The binder covers the edge of a β-sheet on a DUF11 domain-containing protein from Deinococcus radiodurans. This surface offers an exposed strand backbone, a patch of leucine and isoleucine side chains, and a polar border of arginines and asparagines.

Target sequence: MFPGGTTVKTHLTLTALALTSVSFAAQAAPAATSPIKLSGATYSVAQVTENGKTTERLVDASGKGALPGSLLQMTQKVQNVSARSVNGLRLNMRVDPATIYQSATCDAAKTNTLFSIDSGKTFSANPTKTVTVTENGKATQRTVPASPSEYTNVRWELPSLAASQTVNCNLRVRVK

The starting minibinder, 63 residues long: DIYDIWPGEPLKIKVISKTPLSDDEVKSSLLDNLGIDKEKVIVEKSEYNEKKGVYEYTTIVLN

Structure prediction before any mutation:
């Protein structure tokens, strides 16, 4: 119960919201659930040009069909809802087969981004595939980089997520 | 521990131990360290990783 003083320094008193305190002691926390809370959103990405500068506008596209050629952004918000730091997180997202991978970003420091071409069975920063090439009339197999159009999944490796920290990771895809 | 997140699927946590643990001991570790109730945890797989010299327990946390 922070407020209740006669101090006129009210500028920050409202930050003590939702803690009718009674405080912690007040009620034993219910049985705990997962330490990670997820929420997702899908946007259509539109280009807006003003004064010769092009910017992007995100328009909610959840539950809507998209036209071929549209650029979509799937945002996954990840929150550590525990009182402890969580280390060693892997956030995985599917690249819908009706789309082609464009980009992946995450607003957490030191995030590694990996890709799968086998529906999430293996991940690599630079996935490869085996192709057959003909040399002097003889078929041989070679390992070559996979095209981003073959990506089936994206993985972000987050080294840590502090107590109560939230991060947003964004997958952009283009509809085929 | 490794937290493997697939949106729309239950959270997977890999618990690592130098000694073998029973299912109940694995669940107790998650309760003690993360506050996750034992009834919310399924121990899906247990393996000994010879390269690392540790036991690895894959668990699923139910919603």
């Amino acid at each position: 119960m922070f407020p209740g003083g006669t101090t006129v320094k009210t500028h920050l008193t409202l930050t003590a919201l939702a803690l009718t305190s009674v405080s912690f002691a007040a009620q034993a926390a219910p049985a705990a659930t997962s330490p990670i809370k997820l929420s997702g959103a899908t946007y259509s990405v539109a280009q807006v040009t003003e004064n010769g500068k092009t910017t992007e506008r995100l328009v909610d596209a959840s539950g809507k069909g998209a036209l071929p050629g549209s650029l979509l952004q799937m945002t996954q918000k990840v929150q550590n809802v525990s009182a402890r730091s969580v280390n060693g997180l892997r956030l995985n997202m599917r690249v819908d087969p009706a789309t082609i991978y464009q980009s992946a970003t995450c607003d957490a420091a030191k995030t590694n981004t990996l890709f799968s071409i086998d529906s999430g069975k293996t991940f690599s920063a630079n996935p490869t595939k085996t192709v057959t090439v003909t040399e002097n009339g003889k078929a041989t197999q070679r390992t070559v980089p996979a095209s981003p159009s073959e990506y089936t999944n994206v993985r972000w490796e987050l080294p840590s997520l502090a107590a109560s920290q939230t991060v947003n990771c964004n997958l952009r895809v283009r509809v085929k | 521990d490794i937290y493997d997140i697939w949106p729309g699927e239950p959270l997977k946590i890999k618990v690592i131990s130098k000694t073998p643990l029973s299912d109940d001991e694995v669940k107790s570790s998650l309760l003690d360290n993360l506050g996750i109730d034992k009834e919310k945890v399924i121990v899906e797989k247990s393996e000994y990783n010879e390269k690392k010299g540790v036991y690895e327990y894959t668990t699923i946390v139910l919603n």

The binder's first strand lies along that edge, with Y3 and I5 making backbone hydrogen bonds to target G88, R90 and N92. Binder I5, P7 and L11 rest against the hydrophobic patch. Nothing here is measured in a lab: all structures and effects on binding are computed. Each design modifies the running best, which is initially the starting sequence.

## Design 1: Y3P+P7E+L11K+K40R

With Y3P+P7E+L11K+K40R present, predicted binding is greatly diminished, and no reliable pose emerges. Binder Y3 pairs with the backbone of target G88 and R90, and proline lacks the amide hydrogen that full pairing needs. P7E and L11K also put charges where the binder meets target L91 and I36. Any of these could be responsible.

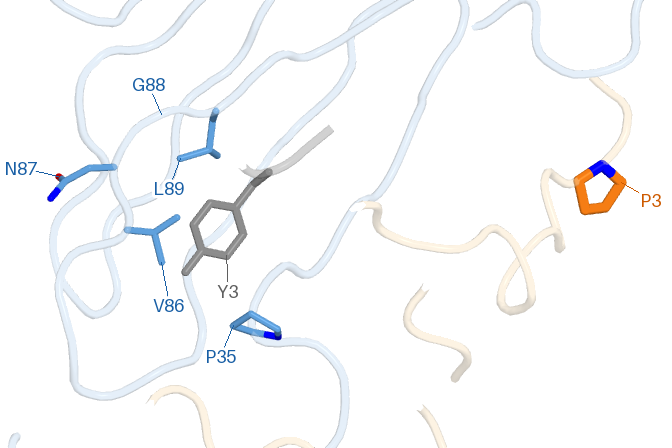
Y3P overlaid on the earlier pose near target V86, G88 and L89, with the old side chain gray, the new one orange and target residues blue. In every panel, a dashed line is a polar contact in that particular model; only those that persist from model to model count as bonds in the text.

## Design 2: D1H+I2Q+W6P+D37Q

The set D1H+I2Q+W6P+D37Q is predicted to fall far short of the running best. Beforehand, binder I2 leans on target R90, and binder W6 on target N92 and F123. The variant cannot be placed with confidence. Proline may distort the pairing strand, though its effect is not isolated.

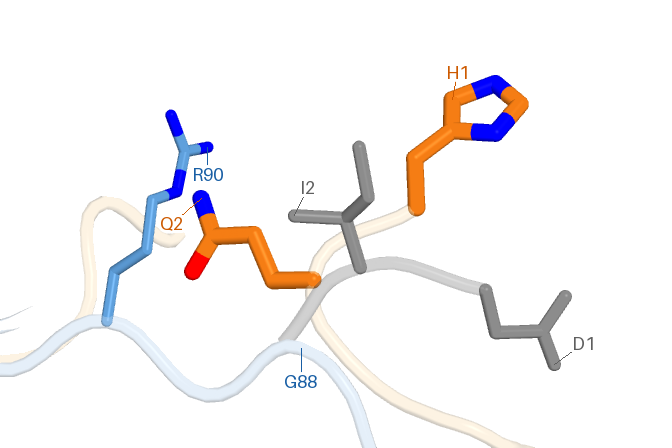
I2Q and D1H beside target G88 and R90.

## Design 3: I5D+D37W

As long as it carries I5D+D37W, the binder is expected to trail the running best badly. Binder I5 sits among target I36, L38, L89 and L91, where burying a charged aspartate should be costly. That could explain the lack of a convincing pose, although D37W also alters a contact with target A31.

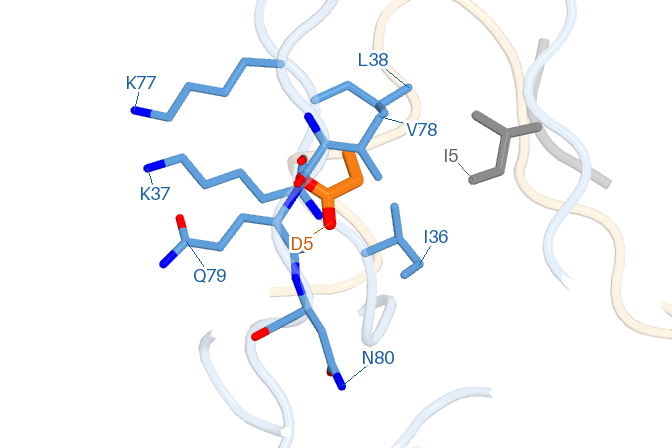
I5D overlaid on the earlier pose, with target I36, L38 and V78.

## Design 4: Y3L+D4T+L11V+D37W

The Y3L+D4T+L11V+D37W variant's modelled grip is far looser than before. The substitutions replace the tyrosine lying against target V86, N87 and L89 and the aspartate bonded to target N92, and shorten the leucine touching target P35 and I36. No dependable pose remains to show which change matters.

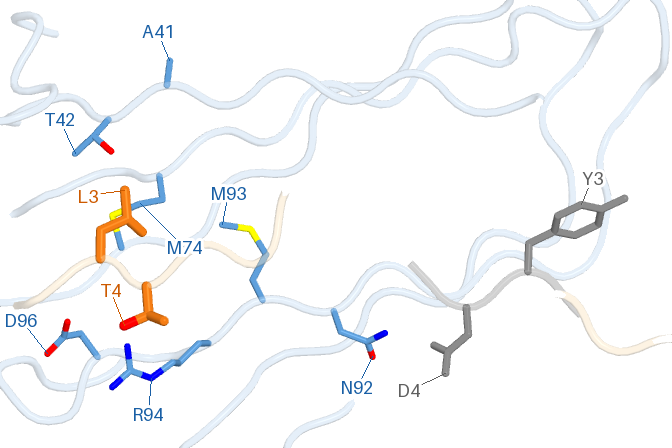
Y3L and D4T overlaid on the earlier pose, with target N92, M93 and R94.

## Design 5: Y3K

The computed effect of Y3K on binding is strongly negative. Lysine could in principle keep the backbone bonds to target G88 and R90, yet the binder finds no clear placement. This suggests that the tyrosine ring itself helps, by covering target V86 and L89 or by steadying its own strand.

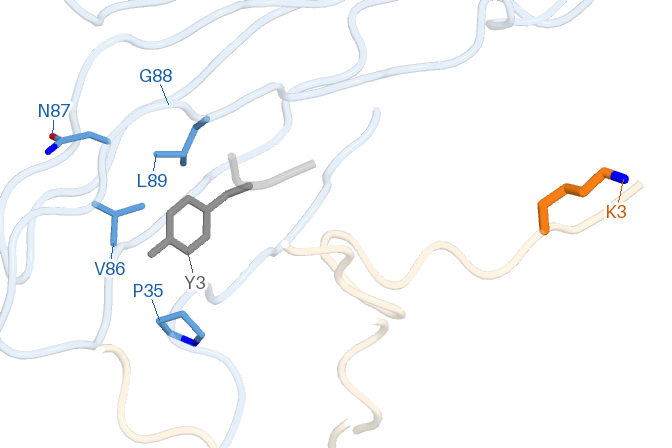
Y3K overlaid on the earlier pose near target V86, N87 and L89.

## Design 6: D4A

The D4A variant's predicted affinity seems much lower than that of the running best. Alanine cannot make the aspartate's side-chain hydrogen bond to target N92, and the pose becomes uncertain. With target R90 and R155 nearby, losing the negative charge may hurt too.

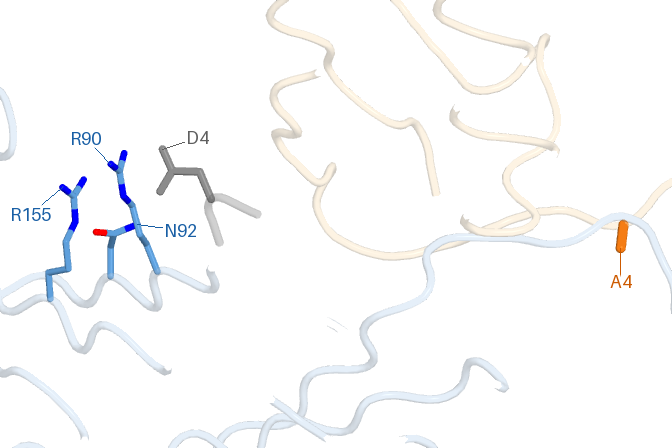
D4A overlaid on the earlier pose near target R90, N92 and R155.

## Design 7: Y3H+I5F

In the presence of Y3H+I5F, modelled binding drops sharply, leaving no trustworthy pose. Both positions pair with the target's edge strand. Histidine offers target L89 a smaller, more polar ring, while phenylalanine may fit poorly between target L38 and L91. Their effects cannot be separated here.

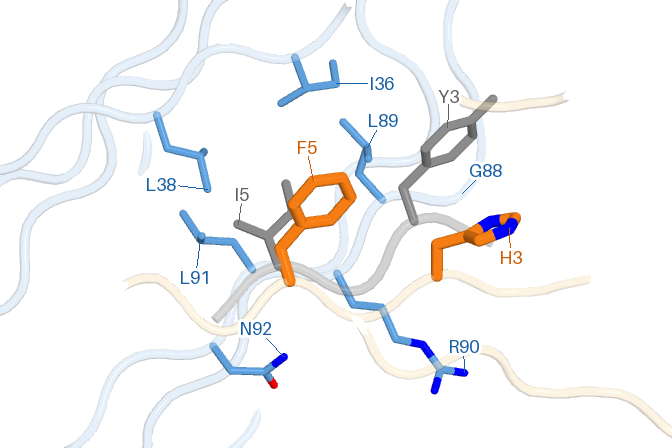
I5F and Y3H beside target I36, L38, L89 and L91.

## Design 8: D4V+N33Y

Set against the running best, D4V+N33Y underperforms by a wide predicted margin and has no reliable pose. Valine, like alanine, removes the charge and the group that bonds to target N92. That may be enough, but binder N33, which has a backbone hydrogen bond with target R84, changes as well.

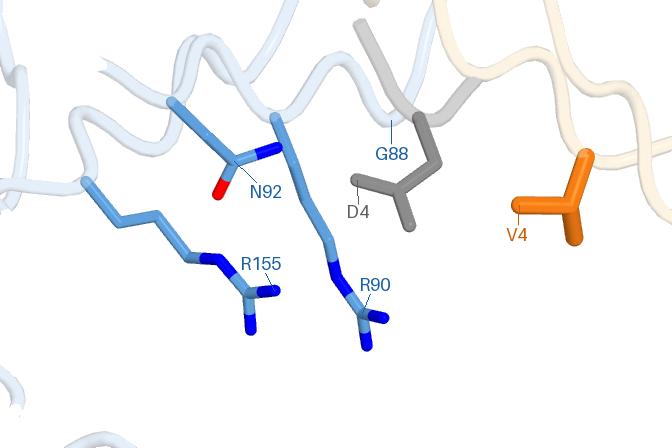
D4V overlaid on the earlier pose near target R90, N92 and R155.

## Design 9: P7N+L11I+G35L+D37L

With P7N+L11I+G35L+D37L included, the binder is expected to lag far behind the running best. Binder P7 normally nestles against target Q76 and L91, and asparagine would make that loop more polar and flexible. The other substitutions alter loops near target A31, A32 and I36. Without a credible pose, the cause stays open.

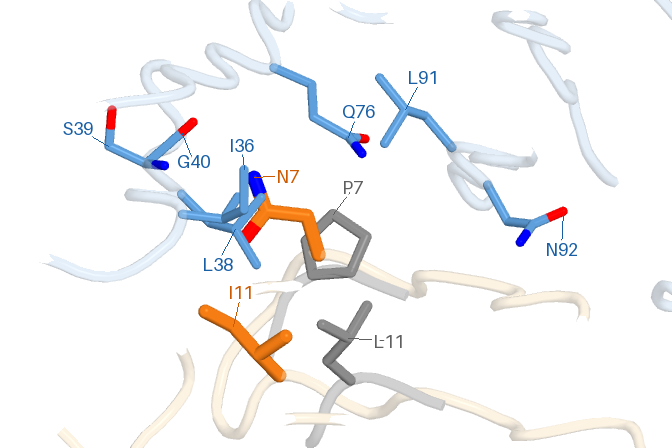
P7N and L11I beside target I36, L38, Q76 and L91.

## Design 10: T58Y

The T58Y variant's predicted grip is much tighter than before, and it becomes the running best. Position 58, on the binder's fourth strand, makes no steady target contact as either residue, but the pose shifts. Binder D4 trades its hydrogen bond to target N92 for packing and a salt bridge with target R90. Binder L11 reaches target L38, while binder Y3 leaves target V86 and N87. The larger side chain presumably acts indirectly, perhaps through the binder's own packing.

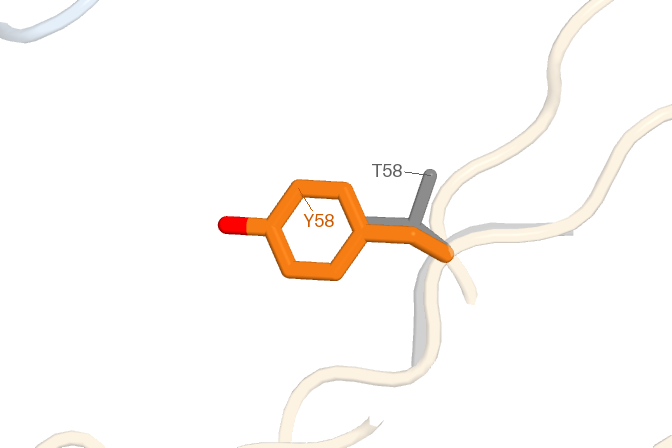
T58Y with the old binder overlaid on the new pose and no target residue close enough to draw.

## Design 11: D1E+Y3M+D4H+I5V

The modelled effect of D1E+Y3M+D4H+I5V is heavily negative. The binder adopts a different pose, with M3 and V5 pairing to the backbone of target L38 and I36 instead of G88, R90 and N92. Binder D4's salt bridges to target R90 and R155 give way to histidine resting on target P35 and K37. Strand pairing alone is apparently not enough.

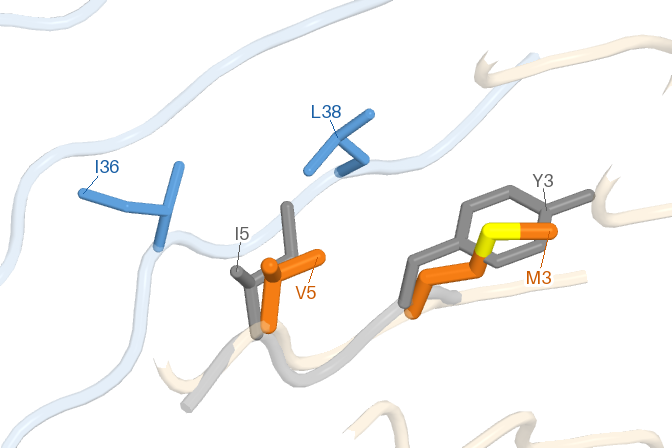
I5V and Y3M near target I36 and L38, with the old binder overlaid on the new pose.

## Design 12: W6F+E39S

The W6F+E39S variant's computed affinity is higher than that of the running best, so both substitutions are carried forward. Binder F6 still lies against target N92 but gives up tryptophan's contact with target F123. Binder D4 regains its hydrogen bond to target N92, although binder K14 now approaches the like-charged target R155. The smaller ring may let the strand settle better, but E39S could contribute despite having no steady target contact.

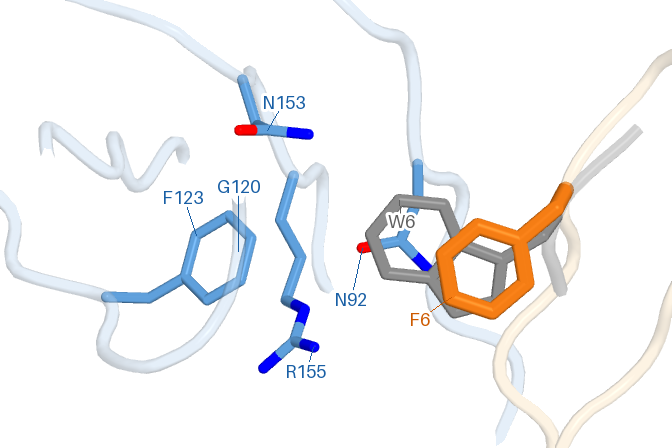
W6F beside target N92, F123 and R155.

## Design 13: F6M

With F6M present, predicted binding is greatly reduced. Methionine only grazes target N92, and its neighbours suffer too: binder D4 loses its hydrogen bond to that asparagine, and binder I5 comes off target L91. A rigid ring at position 6 seems to seat this stretch in a way that a flexible chain does not.

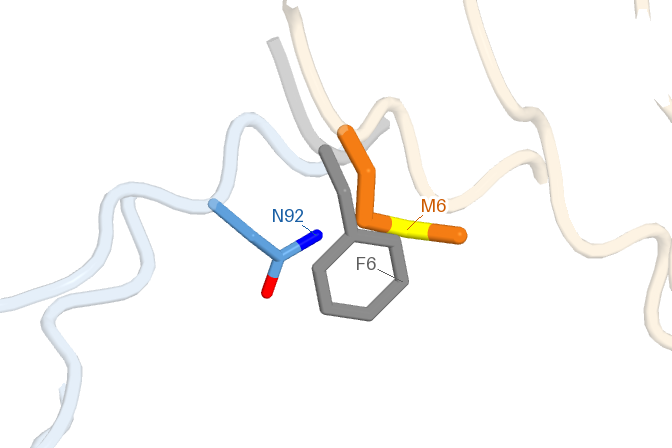
F6M beside target N92.

## Design 14: E9P

Compared with the running best, E9P is predicted to underperform. Neither glutamate nor proline at this binder loop position touches the target consistently, so the contacts do not explain the loss.

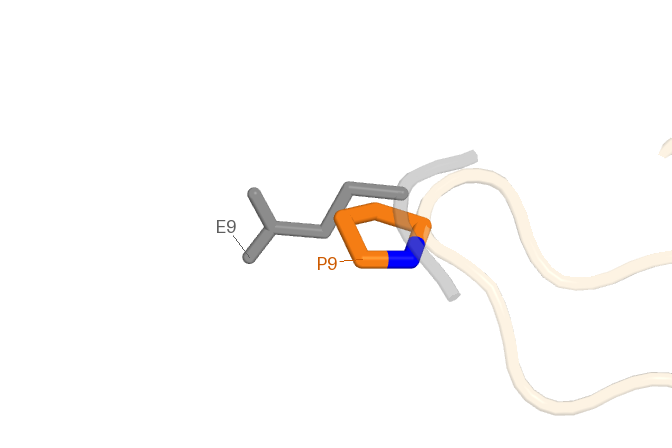
E9P, with no target residue close enough to draw.

## Design 15: I2M+L11F

As long as I2M+L11F is included, the binder is expected to bind less well than the running best. Binder M2 keeps target R90 and adds G88, binder F11 stays on target L38, and binder I5 picks up target L89. The added contacts do not account for the decline, a reminder that touching more need not mean fitting better.

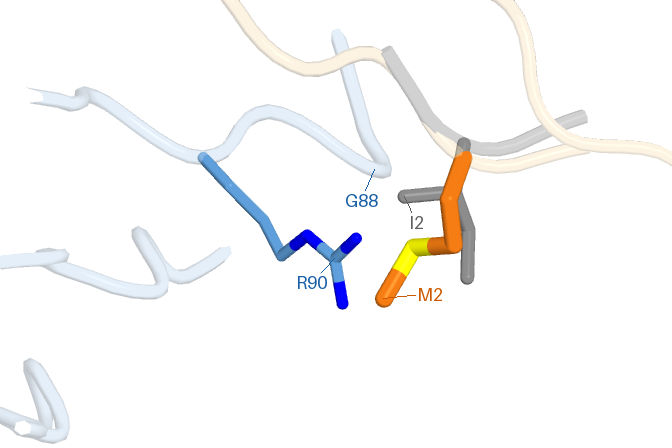
I2M beside target G88 and R90.

## Design 16: I5V

The I5V variant's modelled grip is looser than before. Valine preserves the contacts with target L38 and L91 and the backbone bonds to target R90 and N92. Being a carbon smaller, it probably fills the hydrophobic patch less completely.

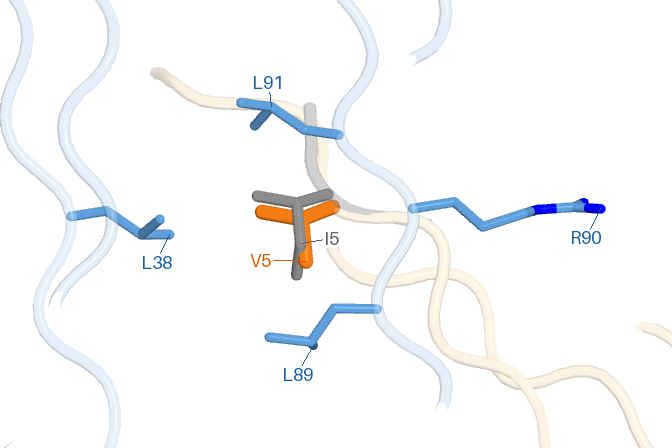
I5V beside target L38, L89 and L91.

## Design 17: D4E+L31N+K52E+I60K

The predicted effect of D4E+L31N+K52E+I60K is positive, making this the running best. Binder E4 keeps the salt bridge to target R155 and the hydrogen bond to target N92, and now lies against that asparagine too. It still touches target R90 but loses that salt bridge. Binder I5 drops a hydrogen bond to target N92 while staying paired with its backbone.

K52E removes a glancing, possibly repulsive approach to target K121, and binder positions 31 and 60 make no steady target contact. Glutamate's longer reach may help, but the gain belongs to the whole set.

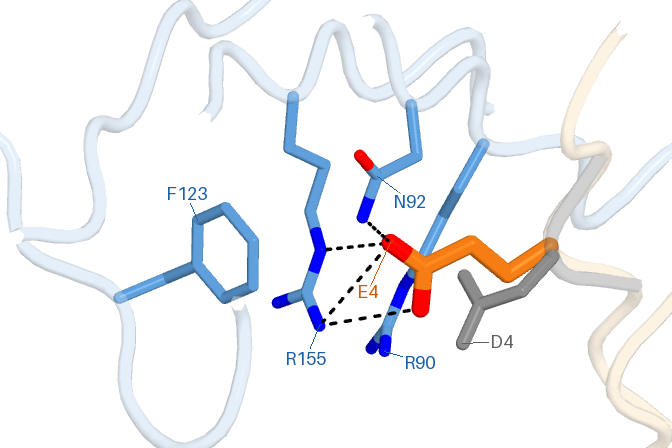
D4E beside target R90, N92, F123 and R155.

## Design 18: E4L

The E4L variant's computed affinity appears far below that of the running best, and its pose is uncertain. Leucine has similar bulk to glutamate but can neither form a salt bridge with target R155 nor offer a side-chain hydrogen bond to target N92. The carboxylate therefore looks like the important feature.

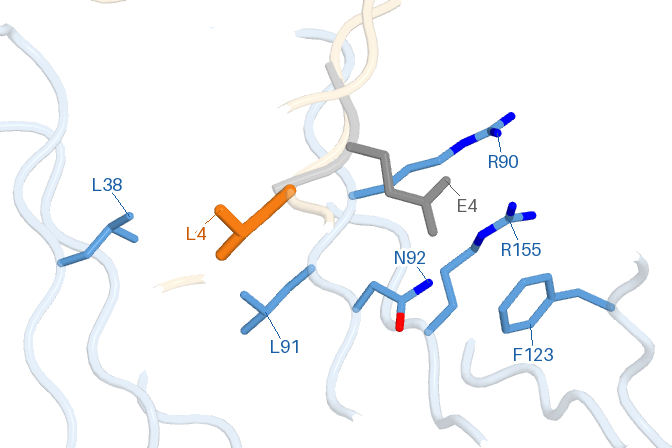
E4L overlaid on the earlier pose near target R90, N92 and R155.

## Design 19: Y3G+E4D+I5N+F6T

In the presence of Y3G+E4D+I5N+F6T, predicted binding falls steeply, with no convincing pose. Aspartate serves at position 4 in earlier designs, so suspicion falls on the others. Glycine may loosen the strand, asparagine puts a polar group by target L38 and L91, and threonine removes the ring over target N92.

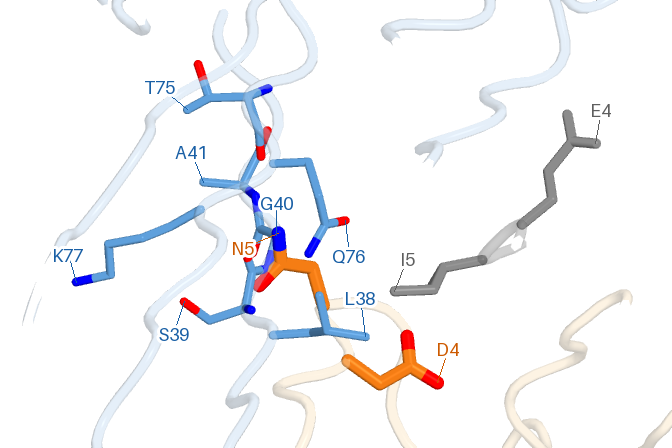
I5N and E4D overlaid on the earlier pose, with target L38, S39 and Q76.

## What this target wants

The best design overall is design 17, which carries D4E+W6F+L31N+E39S+K52E+T58Y+I60K and is predicted to bind far better than the start, with a confidently modelled interface.

Final sequence: DIYEIFPGEPLKIKVISKTPLSDDEVKSSLNDNLGIDKSKVIVEKSEYNEKEGVYEYYTKVLN

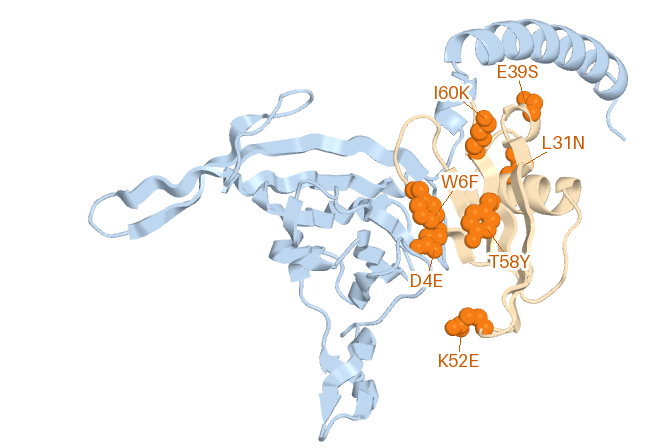
The final complex, with the target pale blue, the binder pale orange and side chains that differ from the start as orange spheres.

The predictions favor a binder strand that pairs through positions 3 and 5 with the backbone of target G88, R90 and N92. Tyrosine is the best-supported choice at position 3. Position 4 calls for an acid that reaches target N92 and R155, position 5 for isoleucine against target L38 and L91, and position 6 for an aromatic ring over target N92.

Around this core, binder I2 rests on target R90, binder P7 on target Q76 and L91, and binder L11 on target L38. The binder's helix adds backbone hydrogen bonds with target R84 and S34. Tyrosine at binder position 58 is strongly favored despite making no steady target contact, so positions away from the interface deserve attention too.

The predictions argue against a nonpolar residue at binder position 4, lysine at 3, a smaller side chain at 5, methionine at 6 and proline at 9. Proline or glycine in the pairing strand and polar residues at position 5 also look unfavorable, though that evidence comes only from combined substitutions.